# A minibinder against tRNA(Met) cytidine acetate ligase

Our starting point was a helical minibinder of 65 residues that had no reliably modelled position on its target, bacterial tRNA(Met) cytidine acetate ligase.

The target sequence: MKSIGIVCEYNPFHNGHIYHINKIKEMFPDSIIILVMSGNFTQRGDASIINKWNKTKIALNHNIDLVIELPFIFTNQSADTFAFGACSILNHLKVDYLVFGSESDNIDYIKNIVNIEDDKKYQEKVKELLDNGINYPTALSKALKDFNINLSDSSNDLLGISYVKALKKLNSKITPITIKRTNNYNDKTLTKYITSATSIRENINKRSIKKYVPKDTYKCLKEKKYFIEDYYPLLKYKIMSEINDLNKYNDVNEGIENRIKKVIYESNSYDELIMNIKSKRYTYSKIKRILLNILVGFTKEDKEKNKEINYIRVLGFNKNGKNYLNKIKKECTIPIYTNFNKNLEYELKVTSIYDESLIKEEIKNIIICD

The starting binder: MSEEDDFAGMDAEEREEIVRIFRRYMEANSDKKAYEKNVRFLRFAFSGRFREELFREAREFFRRR

Computed backbone of the complex, before any changes:
Amino acid sequence: MKSIGIVCEYNPFHNGHIYHINKIKEMFPDSIIILVMSGNFTQRGDASIINKWNKTKIALNHNIDLVIELPFIFTNQSADTFAFGACSILNHLKVDYLVFGSESDNIDYIKNIVNIEDDKKYQEKVKELLDNGINYPTALSKALKDFNINLSDSSNDLLGISYVKALKKLNSKITPITIKRTNNYNDKTLTKYITSATSIRENINKRSIKKYVPKDTYKCLKEKKYFIEDYYPLLKYKIMSEINDLNKYNDVNEGIENRIKKVIYESNSYDELIMNIKSKRYTYSKIKRILLNILVGFTKEDKEKNKEINYIRVLGFNKNGKNYLNKIKKECTIPIYTNFNKNLEYELKVTSIYDESLIKEEIKNIIICD
Amino acid sequence: MSEEDDFAGMDAEEREEIVRIFRRYMEANSDKKAYEKNVRFLRFAFSGRFREELFREAREFFRRR
Repeated sequence: MKSIGIVCEYNPFHNGHIYHINKIKEMFPDSIIILVMSGNFTQRGDASIINKWNKTKIALNHNIDLVIELPFIFTNQSADTFAFGACSILNHLKVDYLVFGSESDNIDYIKNIVNIEDDKKYQEKVKELLDNGINYPTALSKALKDFNINLSDSSNDLLGISYVKALKKLNSKITPITIKRTNNYNDKTLTKYITSATSIRENINKRSIKKYVPKDTYKCLKEKKYFIEDYYPLLKYKIMSEINDLNKYNDVNEGIENRIKKVIYESNSYDELIMNIKSKRYTYSKIKRILLNILVGFTKEDKEKNKEINYIRVLGFNKNGKNYLNKIKKECTIPIYTNFNKNLEYELKVTSIYDESLIKEEIKNIIICD
Repeated sequence: MSEEDDFAGMDAEEREEIVRIFRRYMEANSDKKAYEKNVRFLRFAFSGRFREELFREAREFFRRR
């Protein structure tokens, strides 16, 4: 029985995720699927539209056997840190394969790019571009063009590069495998009902989204939705109340706190604040992550103390997932938590900021399915 | 070099989100002087082909007003 690791945010879970899971089951019919999932906030600094406990239940209803939390400290980060956290978890769980979507569908191509990123000429070009005030993602992409590599429309390949880089850094035995991400599949009936999570969120109030998500996702979306914009009153209060101390928060560097000071009093919405902060120096996603760090209270000290994955937190499993955990406990060198304990107090804080009514769920037993 | 293209550091999902947010920003700031502020902002915050796309959005929005 092969163990298959996947990493997803499910913001929200949709038919494209079902397609991905079905492809895994075709490739590995007798497999167990282990998900490392972002929780109540996302890598790009958003609130998850559906809370992590409902996402866990949905995942378990759709052939995921074991759901592991990616801690907030590794989620609201660069793609490389996000991938490192996720791959570290999968490596501790000794999964056989990491499967991810890919536009190129060519793992050797991705591995070659990882090797180029270790090249001194590449690194010097990146440094030169950064010294000229170019943001980091743009500097990386531009430097790759010197090696005749253009990834401008290959977002899944960019994340795949981060996964392979993480596995290399970990000296992992996990074998990375790609699944084609495009409409190369000729079954137009299946692709007719697949769209992106972003498109679903953008069209959330339209009845047409019902055909792009399974019934349990749709039910959750009708009950309660979360949007980062709705936290703006709390964020603005936090910024104003700590106006002279913002530099303690993770990624608040290089004078961005001075820009925030200049614009906060005239910024009347989350969108307005971001646009007033935005400059060529900072990507839109970087600004969102910084603002989320301020909202949650994620400090530079918190990051320094938590550079490694030091525990595995289980959100839920079915019978197959439980059996896997019982087997791997003998080999796993870090604790596996199935119950709330003192080491999870940071995630309790994060949950309380996301939705105070979910504090009970945070301290209850995990989700167990048959 | 002076026309660094933000497109290179940004995926399609992020581009769409920025366009949507910029449209909402223009809706909230649609007075006569807002066009000039939006153009000045776009020159400050963005570059390359994506900036030109956002200029087009701003021009079409204010033409209707």

Every structure and binding effect here was computed rather than measured, and may be mistaken. Each step altered the best design so far, which we'll call the parent. Substitutions always refer to the binder.

## The binder's first two helices

We began with E17D, shortening an acid in helix 2. With no settled pose, the glutamate had no partners we could name. The prediction classed this substitution as roughly neutral for affinity. The pose stayed uncertain, and the parent stood.

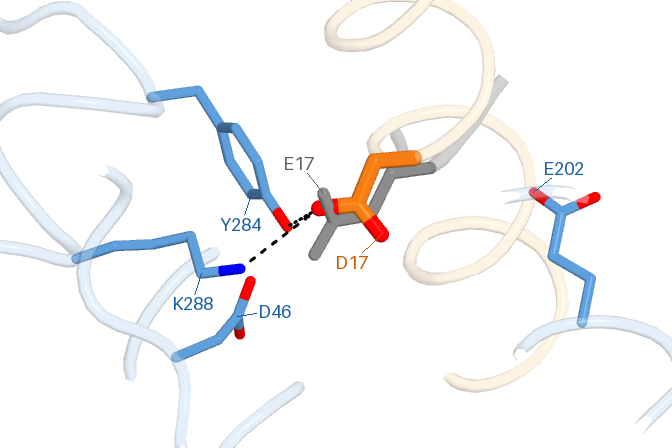
E17D near target D46, E202, Y284 and K288, with the old side chain in gray, the new one in orange and target residues in blue. Each close-up shows one of several predicted models, with close polar atoms joined by dashes; the text counts only contacts that most of the models share.

Next came G9Y, a large aromatic for a loop glycine whose contacts were likewise unknown. This variant was expected to bind about as well as the parent. The added ring did not settle the pose, and we left it behind.

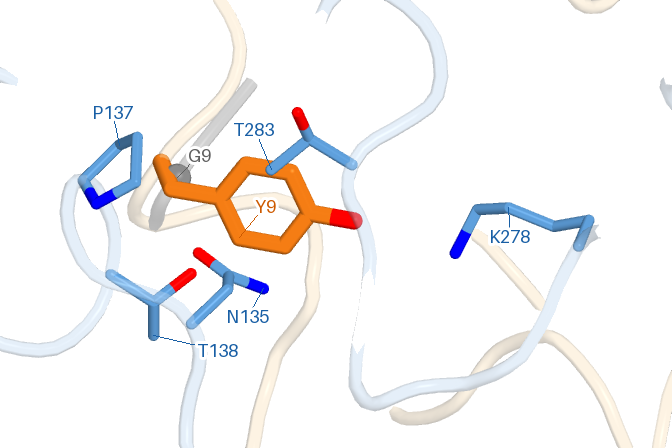
G9Y with target N135, P137, T138, K278 and T283.

I18L moved the branch point of a hydrophobic side chain in helix 2, again without known partners. The modelled interface came out less stable. With neither version reliably placed, contacts could not tell us why.

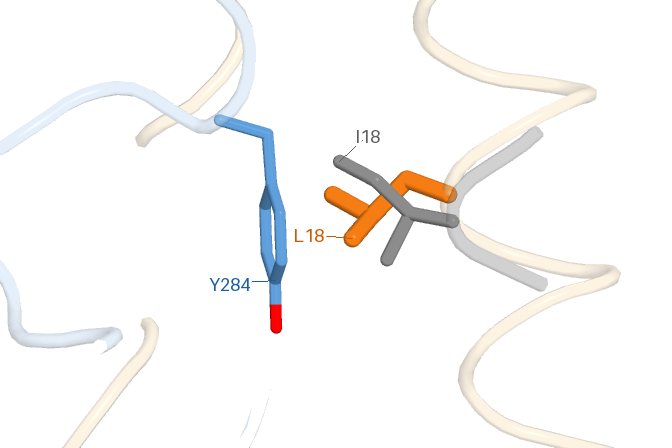
I18L beside target Y284.

D6L made an acid in helix 1 hydrophobic, at another position with no assignable contacts. It was predicted to reduce affinity. There was still no dependable pose to explain the loss.

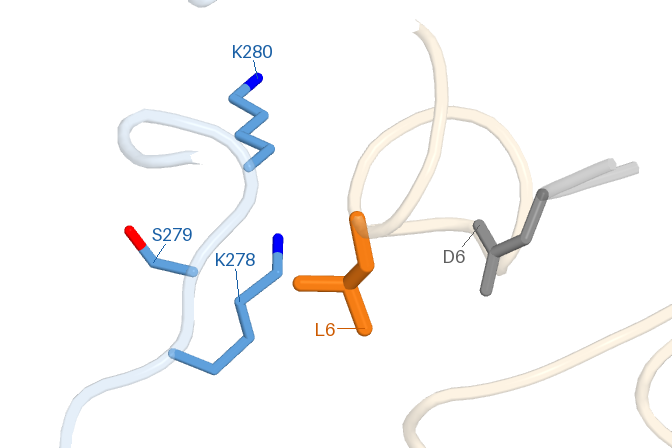
D6L near target K278, S279 and K280, with the old binder laid onto the new pose.

## Helix 2 and its surroundings

E16Y traded an acid, its partners also unknown, for an aromatic ring. We got a prediction of weaker binding. The placement remained unresolved, so the starting design was still the parent.

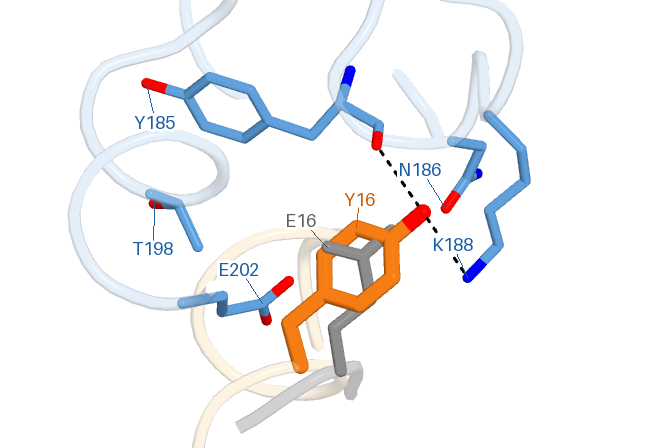
E16Y with target Y185, N186, K188, T198 and E202.

Then I21R put a long, positive side chain in place of an isoleucine with no established contacts. The computed interface became far more stable, and this was our new parent. Now we had a pose to read. The arginine formed salt bridges with target E229 and D271, lay against Y270, D271 and Y284, and hydrogen-bonded to Y284. Those acids probably gave it an anchor that isoleucine could not use, despite the positive target K288 nearby.

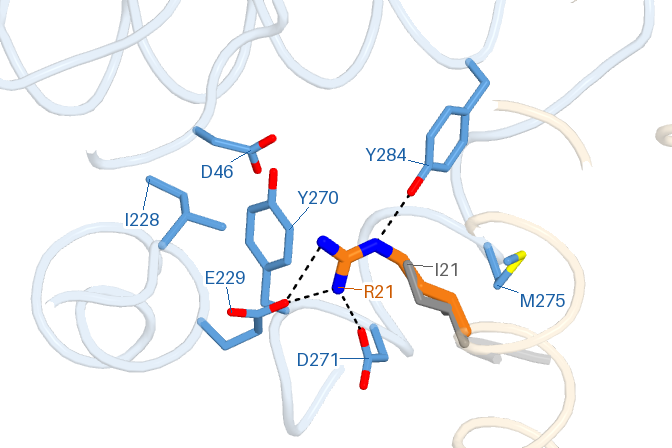
I21R among target D46, E229, Y270, D271 and Y284.

On that background we returned to E17D. The glutamate now touched and hydrogen-bonded to target Y284 and paired with K288, but sat near the like-charged D46. This time the prediction was enhanced affinity, and the substitution was carried forward. Aspartate kept the Y284 and K288 interactions while standing clear of D46 in this model. Binder F7 also reached target S152, though binder R21 stopped packing against Y284. The shorter acid may have eased repulsion, a benefit that apparently needed the anchor first.

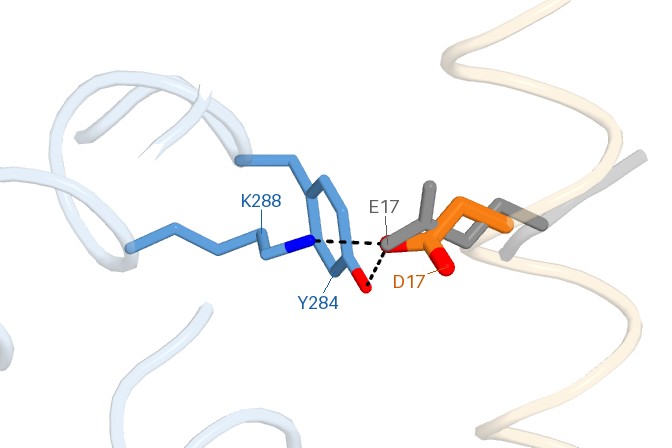
E17D with target Y284 and K288.

Y25L replaced a ring that rested on target E272 and M275. The variant was expected to bind less tightly, so tyrosine stayed. Leucine still touched both residues and added D271, but binder R24 and A28 lost their packing on target D271 and E272. Perhaps the broad ring seated this stretch of helix better.

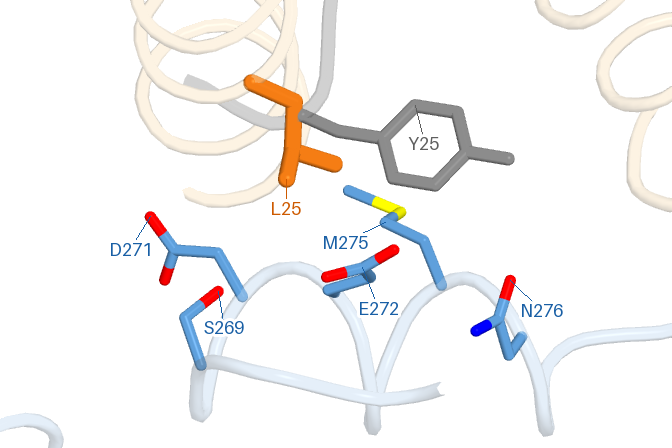
Y25L facing target D271, E272, M275 and N276.

## Helices 2 and 3 and the loop before them

The next step was A12L+A28P+R43A. In helix 2, A12 had grazed target S152 and D153, and A28 had rested on E272; in helix 3, R43 had made a backbone hydrogen bond to target K280. The modelled interface was much less stable, and all three were discarded. L12 found no lasting partner, P28 only brushed E272, and A43 kept the backbone bond. New salt bridges, from binder E4 and R20 to target K145 and E229 respectively, did not compensate. Proline disrupts helical hydrogen bonding, making it a suspect, but this step could not separate the three.

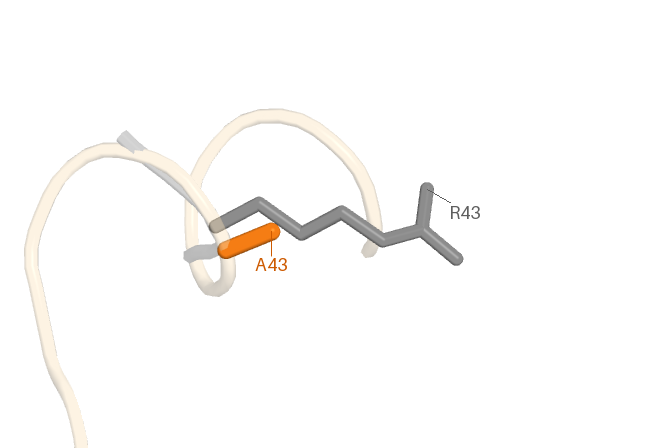
R43A, with no target residue close enough to be drawn.

Then came D11E+I18V+F41I. The loop residue D11 had paired with target R44 and touched S155, I18 had leaned on Y284, and F41 in helix 3 had covered M275 and K278. The combination was predicted to lower affinity and was dropped. E11 and V18 kept those partners, while I41 only skimmed target M275 and N276. Elsewhere in the binder, F22 and F44 gained packing as F7 and A28 lost it. Thinner coverage of M275 by position 41 may have contributed, though no substitution was isolated.

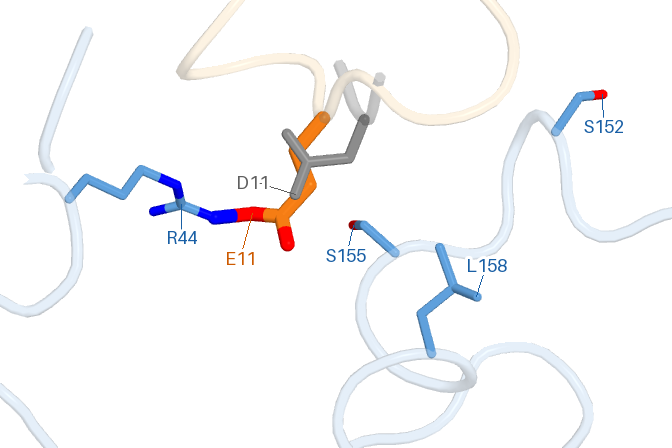
D11E with target R44, S152, S155 and L158.

In A8E+F41L+F44R, the loop alanine had made a backbone hydrogen bond to target S141, F41 had covered M275 and K278, and F44 had lain against R259 and S279. This variant was expected to bind more tightly, and it became the parent. E8 made its backbone bond to target T138 instead, and L41 held on to M275. The binder's new R44 kept the phenylalanine's packing partners, hydrogen-bonded to the backbone of target M275, N276 and K278, and made a backbone-to-backbone bond with K280. Binder F22 also reached target M275 and N29 bonded to E272, while F7 left S152.

Arginine suits exposed backbone carbonyls, which might have outweighed its closeness to the positive target R259. Still, the credit belonged to the trio.

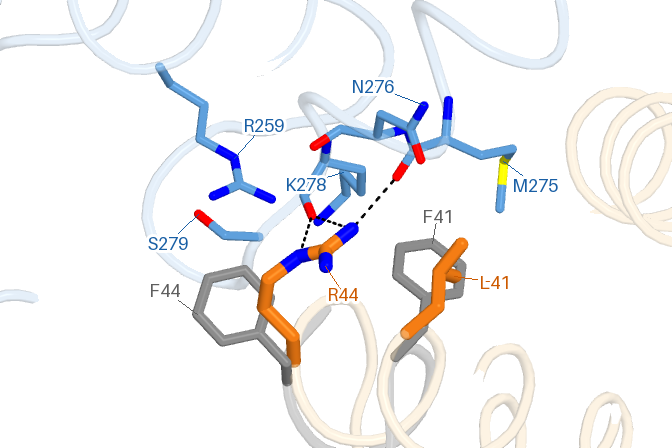
F44R and F41L beside target R259, M275, N276, K278 and S279.

## The binder's outer helices

We revisited D6L, where the aspartate made no persistent contact with the target. The computed interface was again less stable, and the parent stood. Leucine found no partner either, so the contacts left this unexplained.

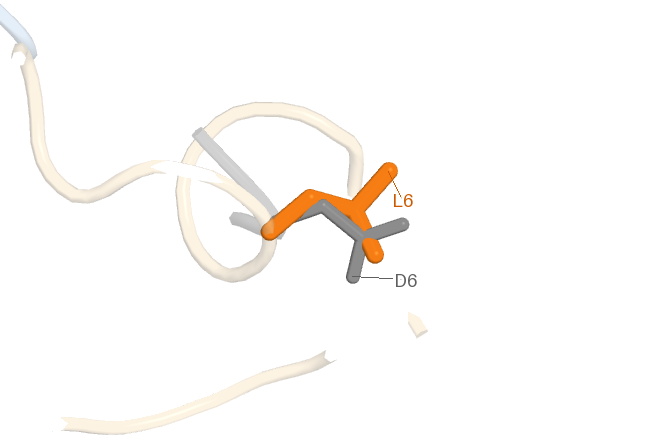
D6L, with no target residue within drawing range.

F62W enlarged an aromatic in helix 4 that also had no regular target contact. The prediction was reduced affinity, so we kept phenylalanine. Tryptophan stayed off the target too, but binder A28 lost touch with target E272. The bulkier ring may have disturbed the binder's own packing.

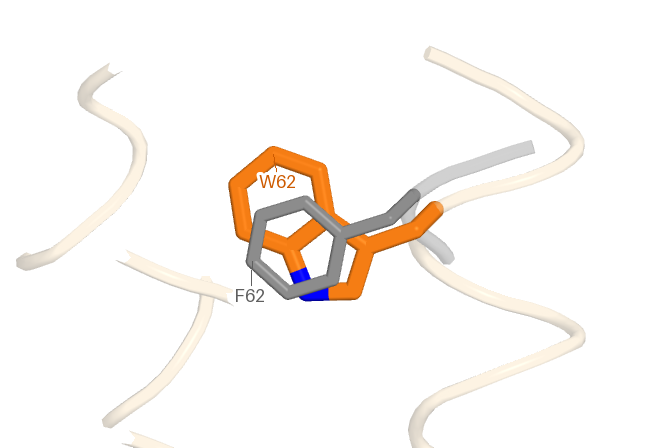
F62W, with no target residue near enough to show.

## The target's M275 and R44 regions

L41G removed the side chain that lay on target M275. Predicted binding was far weaker than the parent's. Glycine made no stable contact, and binder A28 again came away from target E272. We had probably lost both hydrophobic cover and helix stability, so leucine stayed.

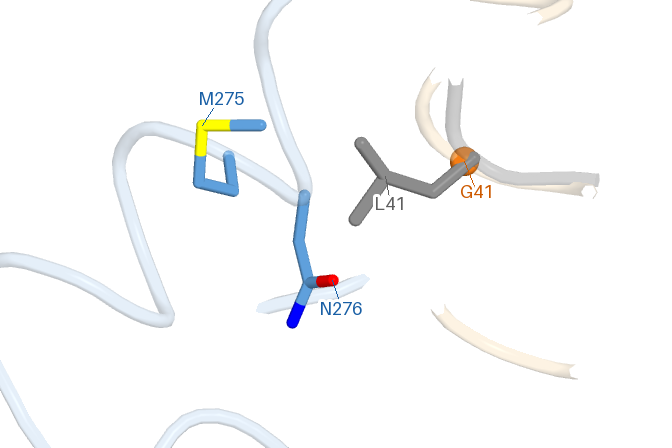
L41G opposite target M275 and N276.

R44S shortened the binder arginine that packed against target R259 and S279 and bonded to the backbone from M275 to K280. The modelled interface lost stability, and arginine was retained. Serine preserved only the backbone-to-backbone bond with K280. This suggested that the long side chain's packing and hydrogen bonds were worth the nearby like charge.

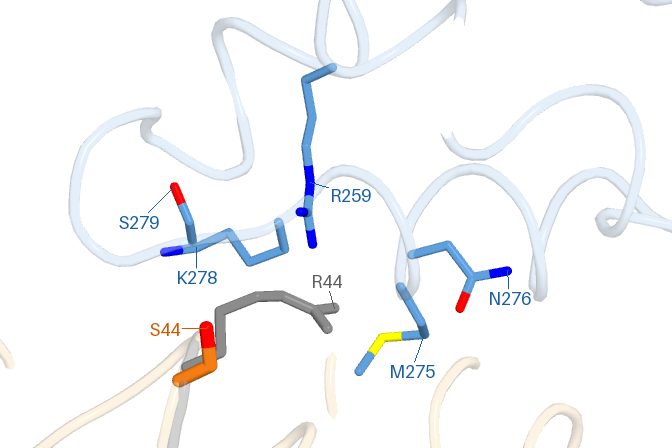
R44S with target R259, M275, N276, K278 and S279.

E13I removed a helix 2 acid that had salt bridges to target R44 and R201, a hydrogen bond to T198, and packing against R44 and T198. The prediction was roughly neutral for affinity, leaving the parent in place. Isoleucine rested on target R44 and S155. Binder A12 and R15 gained hydrogen bonds to the backbone of target S152, while F22 left M275. The new contacts may have offset the lost ones.

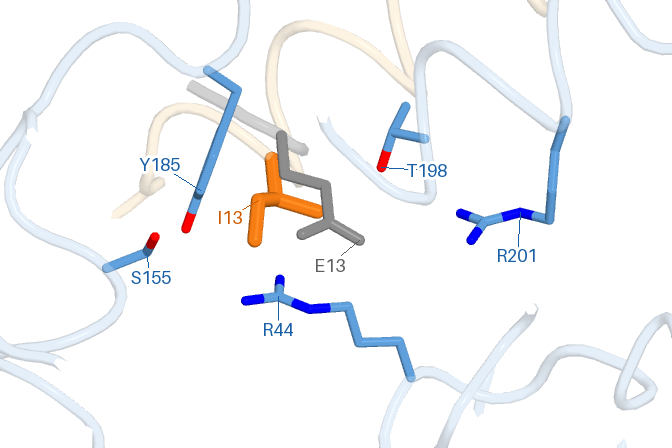
E13I with target R44, S155, Y185, T198 and R201.

## What this target favors

The best design carried A8E+E17D+I21R+F41L+F44R. It had a confidently modelled interface and was predicted to bind far better than the start.

Its sequence: MSEEDDFEGMDAEEREDIVRRFRRYMEANSDKKAYEKNVRLLRRAFSGRFREELFREAREFFRRR

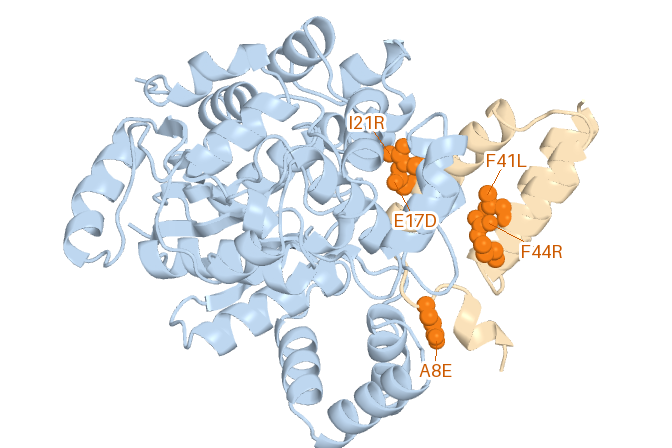
The whole final complex, with the target in pale blue, the binder in pale orange and side chains that differ from the start as orange spheres.

The predictions favored, above all, an arginine at binder position 21, reaching the target acids E229 and D271 and, in the final model, D46. Binder R20 and R24 joined that charged patch. Position 17 did best with a short acid facing target Y284 and K288, although its proximity to D46 reappeared in the final model, leaving the reason uncertain.

Around target M275, the models preferred tyrosine at binder position 25 and a substantial hydrophobic side chain, such as leucine, at 41. At binder position 44 they favored a long hydrogen-bond donor able to reach the target backbone. Position 13 was more forgiving, accepting isoleucine in place of salt bridges.

They argued against stripping the side chains at binder positions 41 and 44, against leucine at 6 or tryptophan at 62 even away from the target, and, more tentatively, against proline within helix 2.